The binder covers an exposed strand of the ribosome maturation factor RimP from Bacillota, along with the helix on one side of that strand and the sheet face and loop on the other. Structures and outcomes here are all computed, so every statement about binding is a prediction, not a measurement.

Target sequence: MNEIEKKISALLEKPLLEKGYSIYEINYSFSPSNSSLSIVLDRKTPISLDEIVDMSDLISSILDEFDPIEGAYTLDVSSSGAEKKIKVDELMDYVGCYVNFHLISPYKGENYLEGELKSVNDSKVVLLVNNKGKKIEIELDRNNIDKARLAIKF

Starting binder: MEYFEKLLKLDDRDRDDLRLLARLAVNRYRRLKEKKGYPPEQFFMVVHYASKGKHRPRISYLIRIYLDDDGDLVIEFRVLEDKPKKKR

A model of the two together, with the target as the first chain:
């Protein structure tokens, strides 16, 4: 990480953390015709369209105030990804998140189940699922979940 | 998507700029996928073309990348209007 990247990272770290974000990657590339600053944001839960736009504006405002880069540059701010694979043995870390499970044995004919992860223990997982506009809690055997990922609630 | 079709009908100048941004966004998406070891369902990138200095007008684009039902990458573009600064 070069000196400009370290300086900008230090400027942004606390304001972003206060909003729940971390810098996944930062890259500054000098070019006489088109310098660029690229920032990839990360968050435990997926970052939505409106959220990435809001954070890009925040970052832009901080950079405008401190003016750490000489000359004109292009700023790009991107998400690290909307859906992250979750290791099943790490599910406890994602209680409260919107998740998607693949089931070995189907639940009511479905091999995929999506909802808010309410609780996890050694043998059971509780998922809050929207069933035709009504939210229901579904208890699953932890051994019946072979793949998990973070999902976007639409 | 309605706004996706709208962006694809831009004139040739805007289309060349968007082609460059699409290449940048796809390269970023693929690198992140490789580093994390899984394909994200969606990827967002906001690009601010800022002039030198503070308080100058800028042009901003939103790029969204996602996988369709066939497994193909879809790239959507949206021009972001200048967001008014909070007054006071």
């Amino acid at each position: 990480m070069n000196e400009i990247e370290k300086k900008i990272s230090a400027l942004l770290e606390k304001p972003l953390l206060e909003k729940g974000y971390s810098i996944y990657e930062i890259n500054y590339s000098f070019s006489p015709s088109n310098s660029s600053l690229s920032i990839v944001l990360d968050r435990k839960t997926p970052i939505s369209l409106d959220e990435i736009v809001d954070m890009s504006d925040l970052i832009s405002s901080i950079l405008d105030e401190f003016d750490p880069i000489e000359g004109a540059y292009t700023l790009d701010v991107s998400s690290s990804g909307a859906e992250k694979k979750i290791k099943v043995d790490e599910l406890m870390d994602y209680v409260g998140c919107y998740v998607n499970f693949h089931l070995i044995s189907p639940y009511k004919g479905e091999n995929y189940l999506e909802g808010e992860l309410k609780s996890v223990n050694d043998s059971k997982v509780v998922l809050l699922v929207n069933n035709k506009g009504k939210k229901i809690e579904i208890e699953l055997d932890r051994n019946n979940i072979d793949k998990a990922r973070l999902a976007i609630k639409f | 998507m309605e706004y996706f079709e709208k962006l694809l009908k831009l004139d040739d100048r805007d289309r060349d700029d968007l082609r460059l941004l699409a290449r940048l966004a796809v390269n970023r998406y693929r690198r992140l996928k490789e580093k994390k070891g899984y394909p994200p369902e969606q990827f967002f990138m906001v690009v601010h073309y800022a002039s030198k200095g503070k308080h100058r007008p800028r042009i901003s684009y939103l790029i969204r990348i996602y996988l369709d039902d066939d497994g193909d990458l879809v790239i959507e573009f949206r021009v972001l209007e200048d967001k008014p600064k909070k007054k006071r």

The binder's first strand pairs with the target's L75 to S79, while its second helix lies across the target's Y24 and E25. Every swap is made in the binder and judged against the working design, the best version so far.

## Variant 1: L32Q+F44A

The L32Q+F44A variant's affinity probably sinks far below that of the starting design. The binder's L32 rests on the target's Y24, V40 and S80, and its F44 on the target's S48, L49 and I52. The variant has no reliable modelled placement. Losing two hydrophobic contacts is a plausible cause, though their shares cannot be separated.

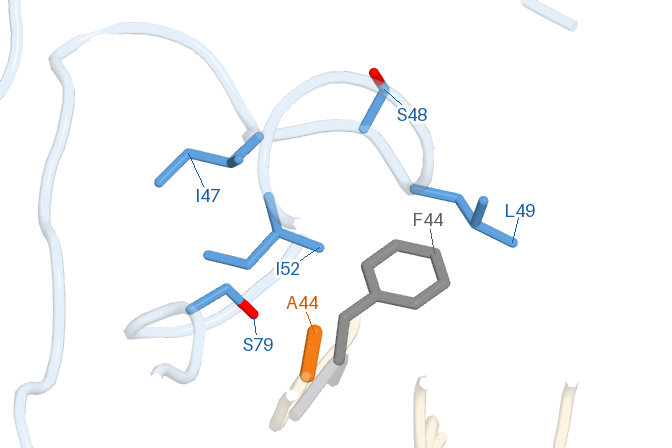
F44A laid onto the earlier pose near target L49, I52 and S79, with the old side chain gray, the new one orange and target residues blue. In every panel, a dashed line is a polar contact in that particular model; the text counts only contacts that most of the models share.

## Variant 2: L80I

Were the binder to take on L80I, the predicted result would be weaker binding. This loop leucine sits against V53 of the target helix, which isoleucine only grazes, perhaps because it branches closer to the backbone. The binder's K83 also loses its salt bridge to target D57.

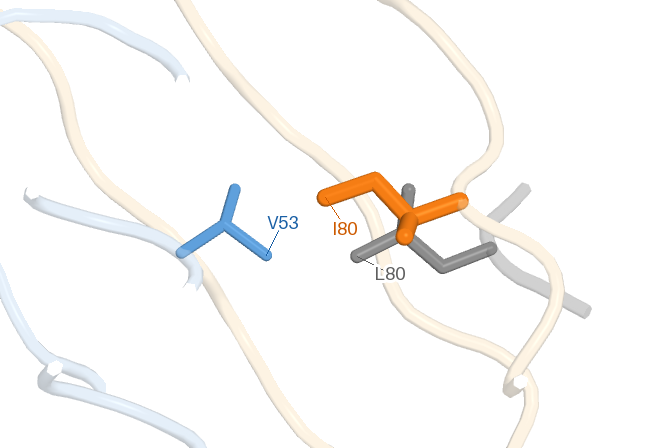
L80I beside target V53.

## Variant 3: K52R

Against the target, the K52R form is predicted to perform worse than the working design. The binder's lysine lies along the target's loop residues G71 and A72. Arginine keeps the charge, but the complex cannot be modelled with confidence, so contacts offer no explanation.

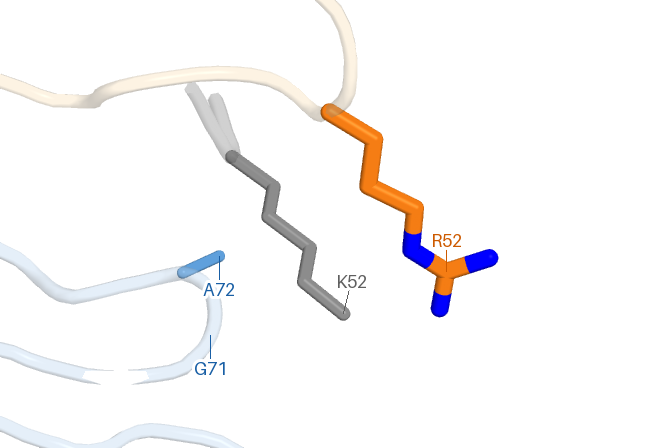
K52R laid onto the earlier pose near target G71 and A72.

## Variant 4: K36L

Following K36L, the modelled complex shows improved binding, and the variant becomes the working design. Lysine, in the binder's second helix, touches the target's Y24 and S80; leucine keeps Y24 and reaches A82. A compact nonpolar side chain seems to suit this ring and methyl group, even though salt bridges to target E25 and R149 disappear.

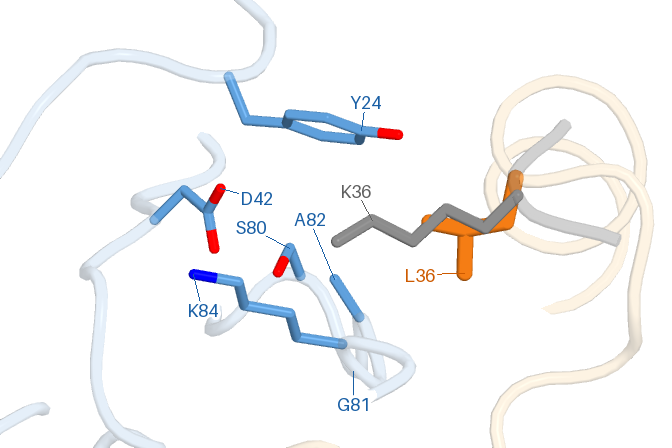
K36L among target Y24, S80 and A82.

## Variant 5: F44V

With F44V applied, binding to the target is presumably reduced. The binder's phenylalanine spans target S48, L49 and I52 while its backbone hydrogen-bonds to target S79. Valine retains only L49 and loses those bonds, suggesting that a large side chain helps seat this end of the strand.

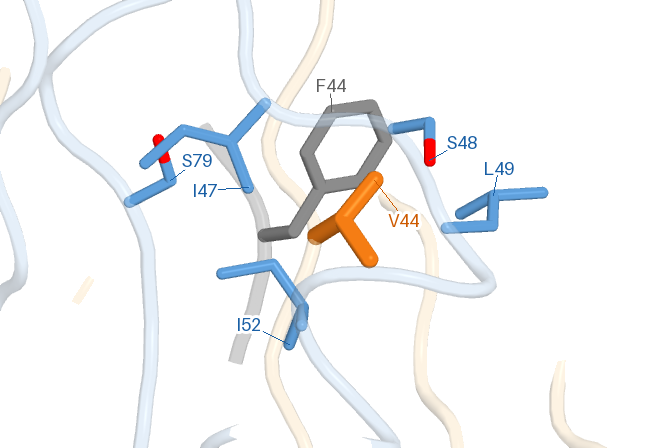
F44V near target S48, L49, I52 and S79.

## Variant 6: V47T

With V47T installed, the binder is expected to bind far more weakly. Valine in the pairing strand leans on target D76, and the threonine version yields no dependable arrangement. The two are alike in shape, so burying a hydroxyl may be the cost, but no contacts confirm this.

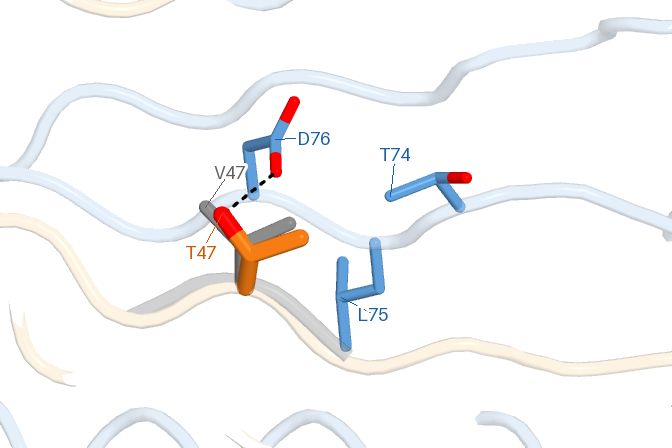
V47T beside target T74, L75 and D76.

## Variant 7: A50I+K85R

The A50I+K85R variant's affinity probably rises above that of the working design, and both swaps carry forward. The binder's A50 only brushes target Y73 and T74. Isoleucine, which favors strands, settles against Y73 and adds backbone hydrogen bonding to it, extending the pairing. Binder position 85 has no lasting target contact in either form, so A50I is the likelier contributor, although it is not tested alone.

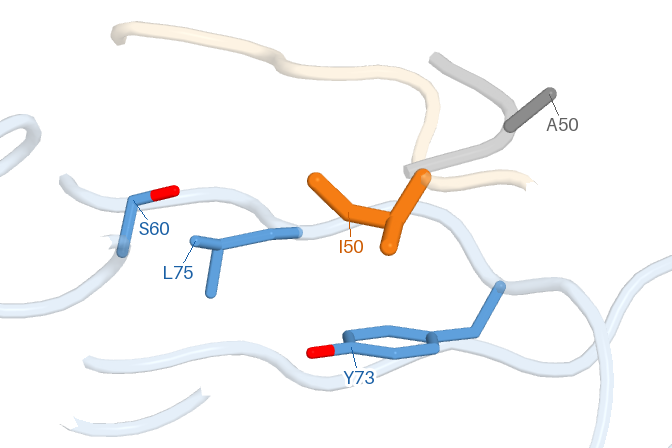
A50I near target S60, Y73 and L75.

## Variant 8: R28E

Were the binder to take on R28E, the expected result would be a large loss of binding. From the second helix, arginine forms a salt bridge with target D76, hydrogen-bonds to target S38 and S78, and touches target V40. Glutamate gives all this up and puts a negative charge beside D76, where it is probably repelled.

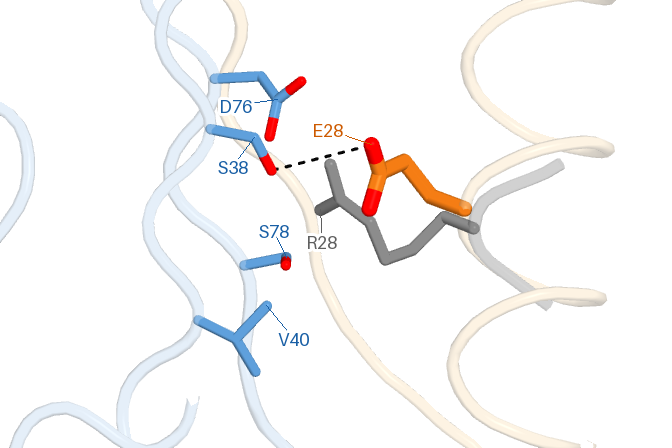
R28E facing target S38, V40, D76 and S78.

## Variant 9: L62D

Against the target, the L62D form is predicted to perform far worse than the working design. Leucine on the binder's second strand meets target V53, whereas aspartate lies against target L49. A charge next to this hydrophobic helix face likely sheds water without finding a partner.

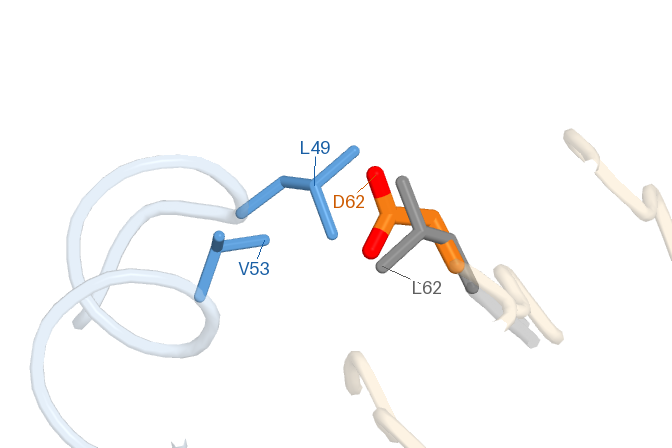
L62D beside target L49 and V53.

## Variant 10: Y38E+V46A

Following Y38E+V46A, the modelled complex shows impaired binding. The binder's loop tyrosine hydrogen-bonds to the backbone of target A82 and touches target K84 and L150; glutamate merely skims target K85. In the strand, alanine keeps the backbone pairing with target V77 but gives up valine's contacts with target I52, V53 and S56. Either loss could be responsible.

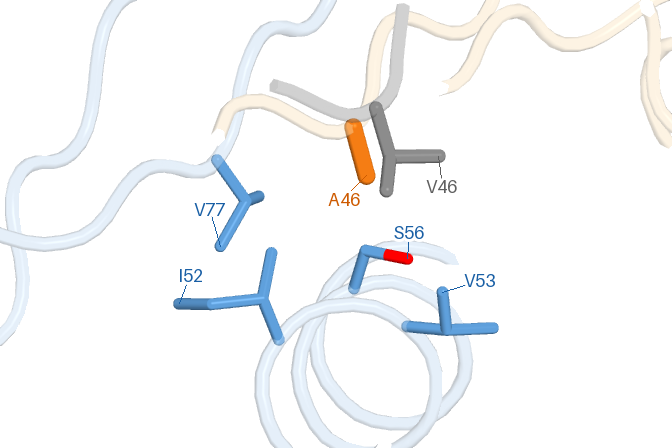
V46A near target I52, V53, S56 and V77.

## Variant 11: L36W

With L36W applied, binding is presumably much reduced. The binder's leucine now touches target A82 and I152, while tryptophan lies against the target's charged E83, K84 and K85. The binder's L32 also loses target Y24 and S80, so the large ring may be too bulky to let the helix sit properly.

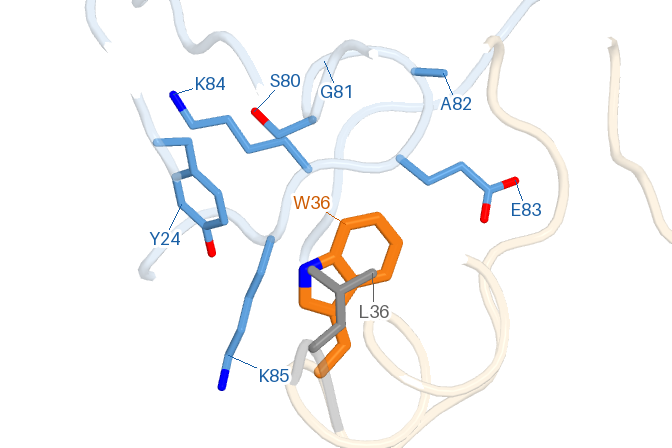
L36W near target A82, E83, K84 and K85.

## Variant 12: L32Y

With L32Y installed, the binder is predicted to be markedly inferior. Leucine touches target Y24 and S80. Tyrosine leaves Y24 for target V40, S79 and S80, hydrogen-bonding to S78 and the S79 backbone. Meanwhile the binder's K35 and Y38 lose their hydrogen bonds to the target backbone, suggesting that the ring makes its new contacts by disturbing its neighbors.

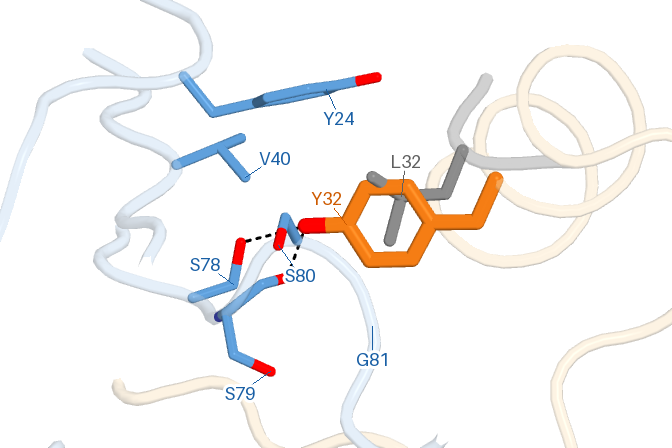
L32Y among target Y24, V40, S78, S79 and S80.

## Variant 13: M45I

The M45I variant's affinity probably exceeds that of the working design, which it replaces. Methionine touches target S78, and isoleucine touches target D76 instead. Elsewhere, the binder's L24 reaches D76, its F44 reaches target F154 and its E41 regains the salt bridge to target R149, although other contacts lapse. A stiffer, beta-branched residue may steady the pairing strand.

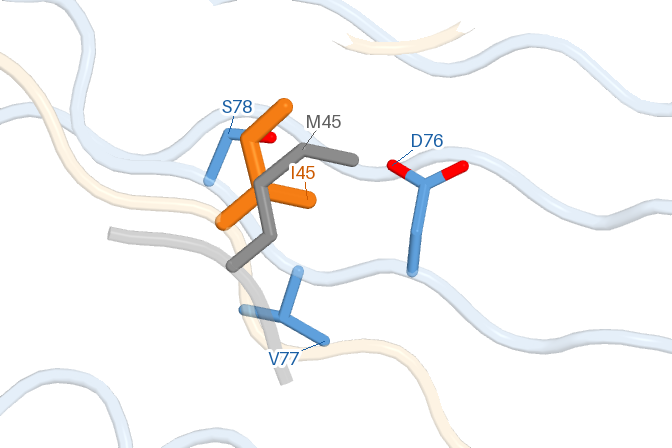
M45I beside target D76, V77 and S78.

## Variant 14: Q42N+R64M

Were the binder to take on Q42N+R64M, the predicted result would be a steep drop in binding. The binder's glutamine lightly touches target G81, I152 and F154, and the shorter asparagine holds no consistent contact. On the second strand, arginine lies against target F154, while methionine turns to target L49. Losing hold of the target's C-terminal end may matter, but neither swap is isolated.

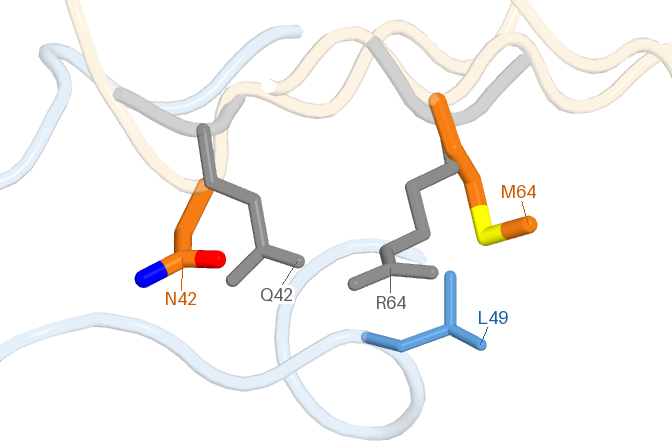
Q42N+R64M near target L49, with the old binder laid onto the new pose.

## Variant 15: Y38R+H55K

Against the target, the Y38R+H55K form is expected to fall short of the working design. The binder's tyrosine now rests on target E83 and hydrogen-bonds to its backbone; arginine bonds to the backbone of target A82 instead. Lysine drops histidine's faint contact with target D64. The binder also loses its contacts with target R149 and F154, which may contribute, though blame cannot be assigned to one swap.

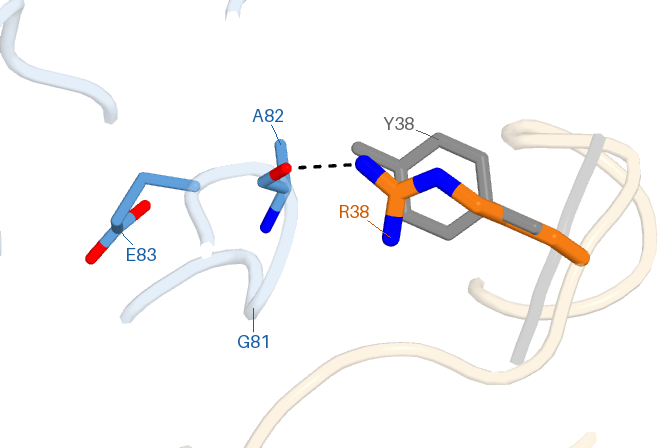
Y38R near target G81, A82 and E83.

## Variant 16: F44Y+K52G

Following F44Y+K52G, the modelled complex shows essentially unchanged binding, and the working design stays. Tyrosine preserves phenylalanine's contacts with target S48, L49 and I52 and the backbone bonds to target S79, losing only F154. Glycine only grazes target G71, where lysine rested. Both swaps appear tolerated, though opposing effects could be cancelling.

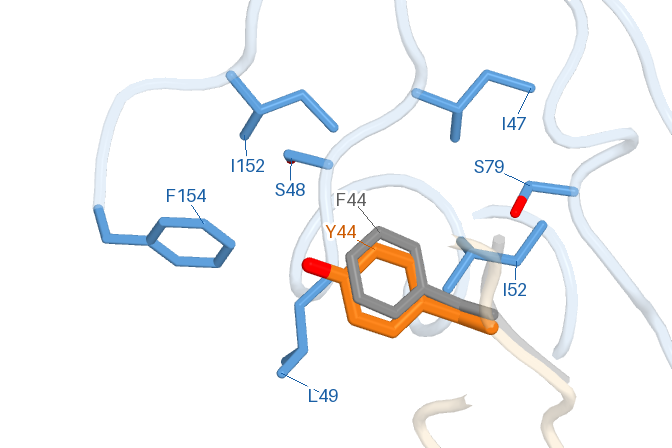
F44Y near target L49, I52, S79 and F154.

## Variant 17: K35A+Y38L

With K35A+Y38L applied, binding is presumably much weaker. The binder's K35 and Y38 lie against target Y24 and E83 respectively, each hydrogen-bonding to its partner's backbone. Alanine and leucine cannot make those side-chain bonds and hardly reach the same residues. The binder moves on the target, and its L32 and L36 lose contacts too, so the pair may together hold the helix end in place.

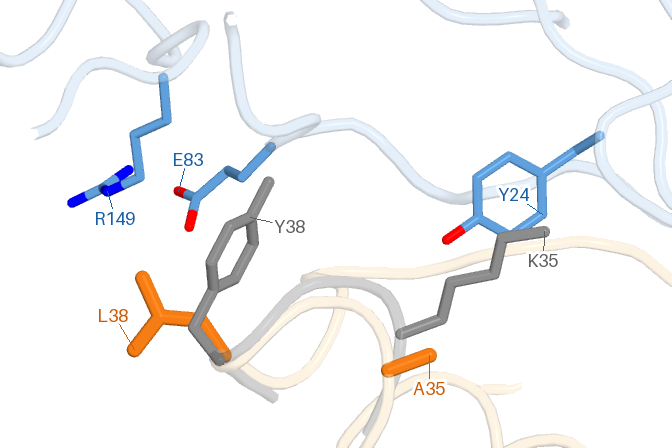
K35A+Y38L near target Y24, E83 and R149, with the old binder laid onto the new pose.

## Variant 18: L24M

With L24M installed, the binder is predicted to bind about as well as the working design, so the swap is not kept. Leucine and methionine both reach from the second helix to target D76, and either nonpolar side chain seems adequate there.

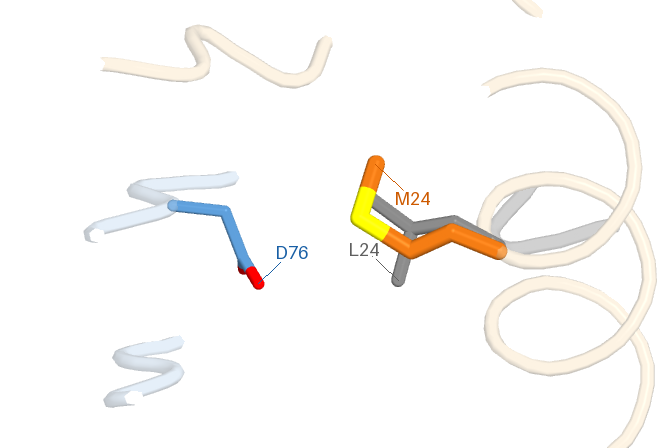
L24M beside target D76.

## What the target wants

The best design overall carries K36L+A50I+K85R+M45I. Its interface is modelled with confidence, and it is predicted to bind far better than the starting design.

Final binder: MEYFEKLLKLDDRDRDDLRLLARLAVNRYRRLKEKLGYPPEQFFIVVHYISKGKHRPRISYLIRIYLDDDGDLVIEFRVLEDKPRKKR

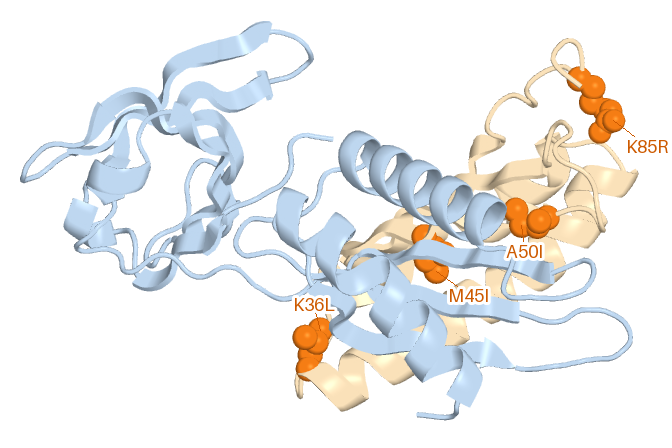
The final complex, with the target pale blue, the binder pale orange and side chains that differ from the start as orange spheres.

The predictions favor a binder strand that pairs with the target from Y73 to S79, with nonpolar, beta-branched residues at binder positions 45 and 47, and probably 46 and 50. They favor an aromatic ring at binder position 44 and leucine at 62, against the target helix carrying L49, I52 and V53.

On the binder's helix, they favor arginine at 28 opposite target D76, and leucines at 32 and 36 over target Y24, S80 and A82. The binder's K35 and Y38, which hydrogen-bond to the target backbone, look worth keeping, although they are only tested in combined swaps.

The predictions disfavor negative charge near target D76 or the hydrophobic helix face, large rings at binder positions 32 and 36, and a small side chain at 44. Even the conservative swaps V47T, K52R and L80I are predicted to cost binding.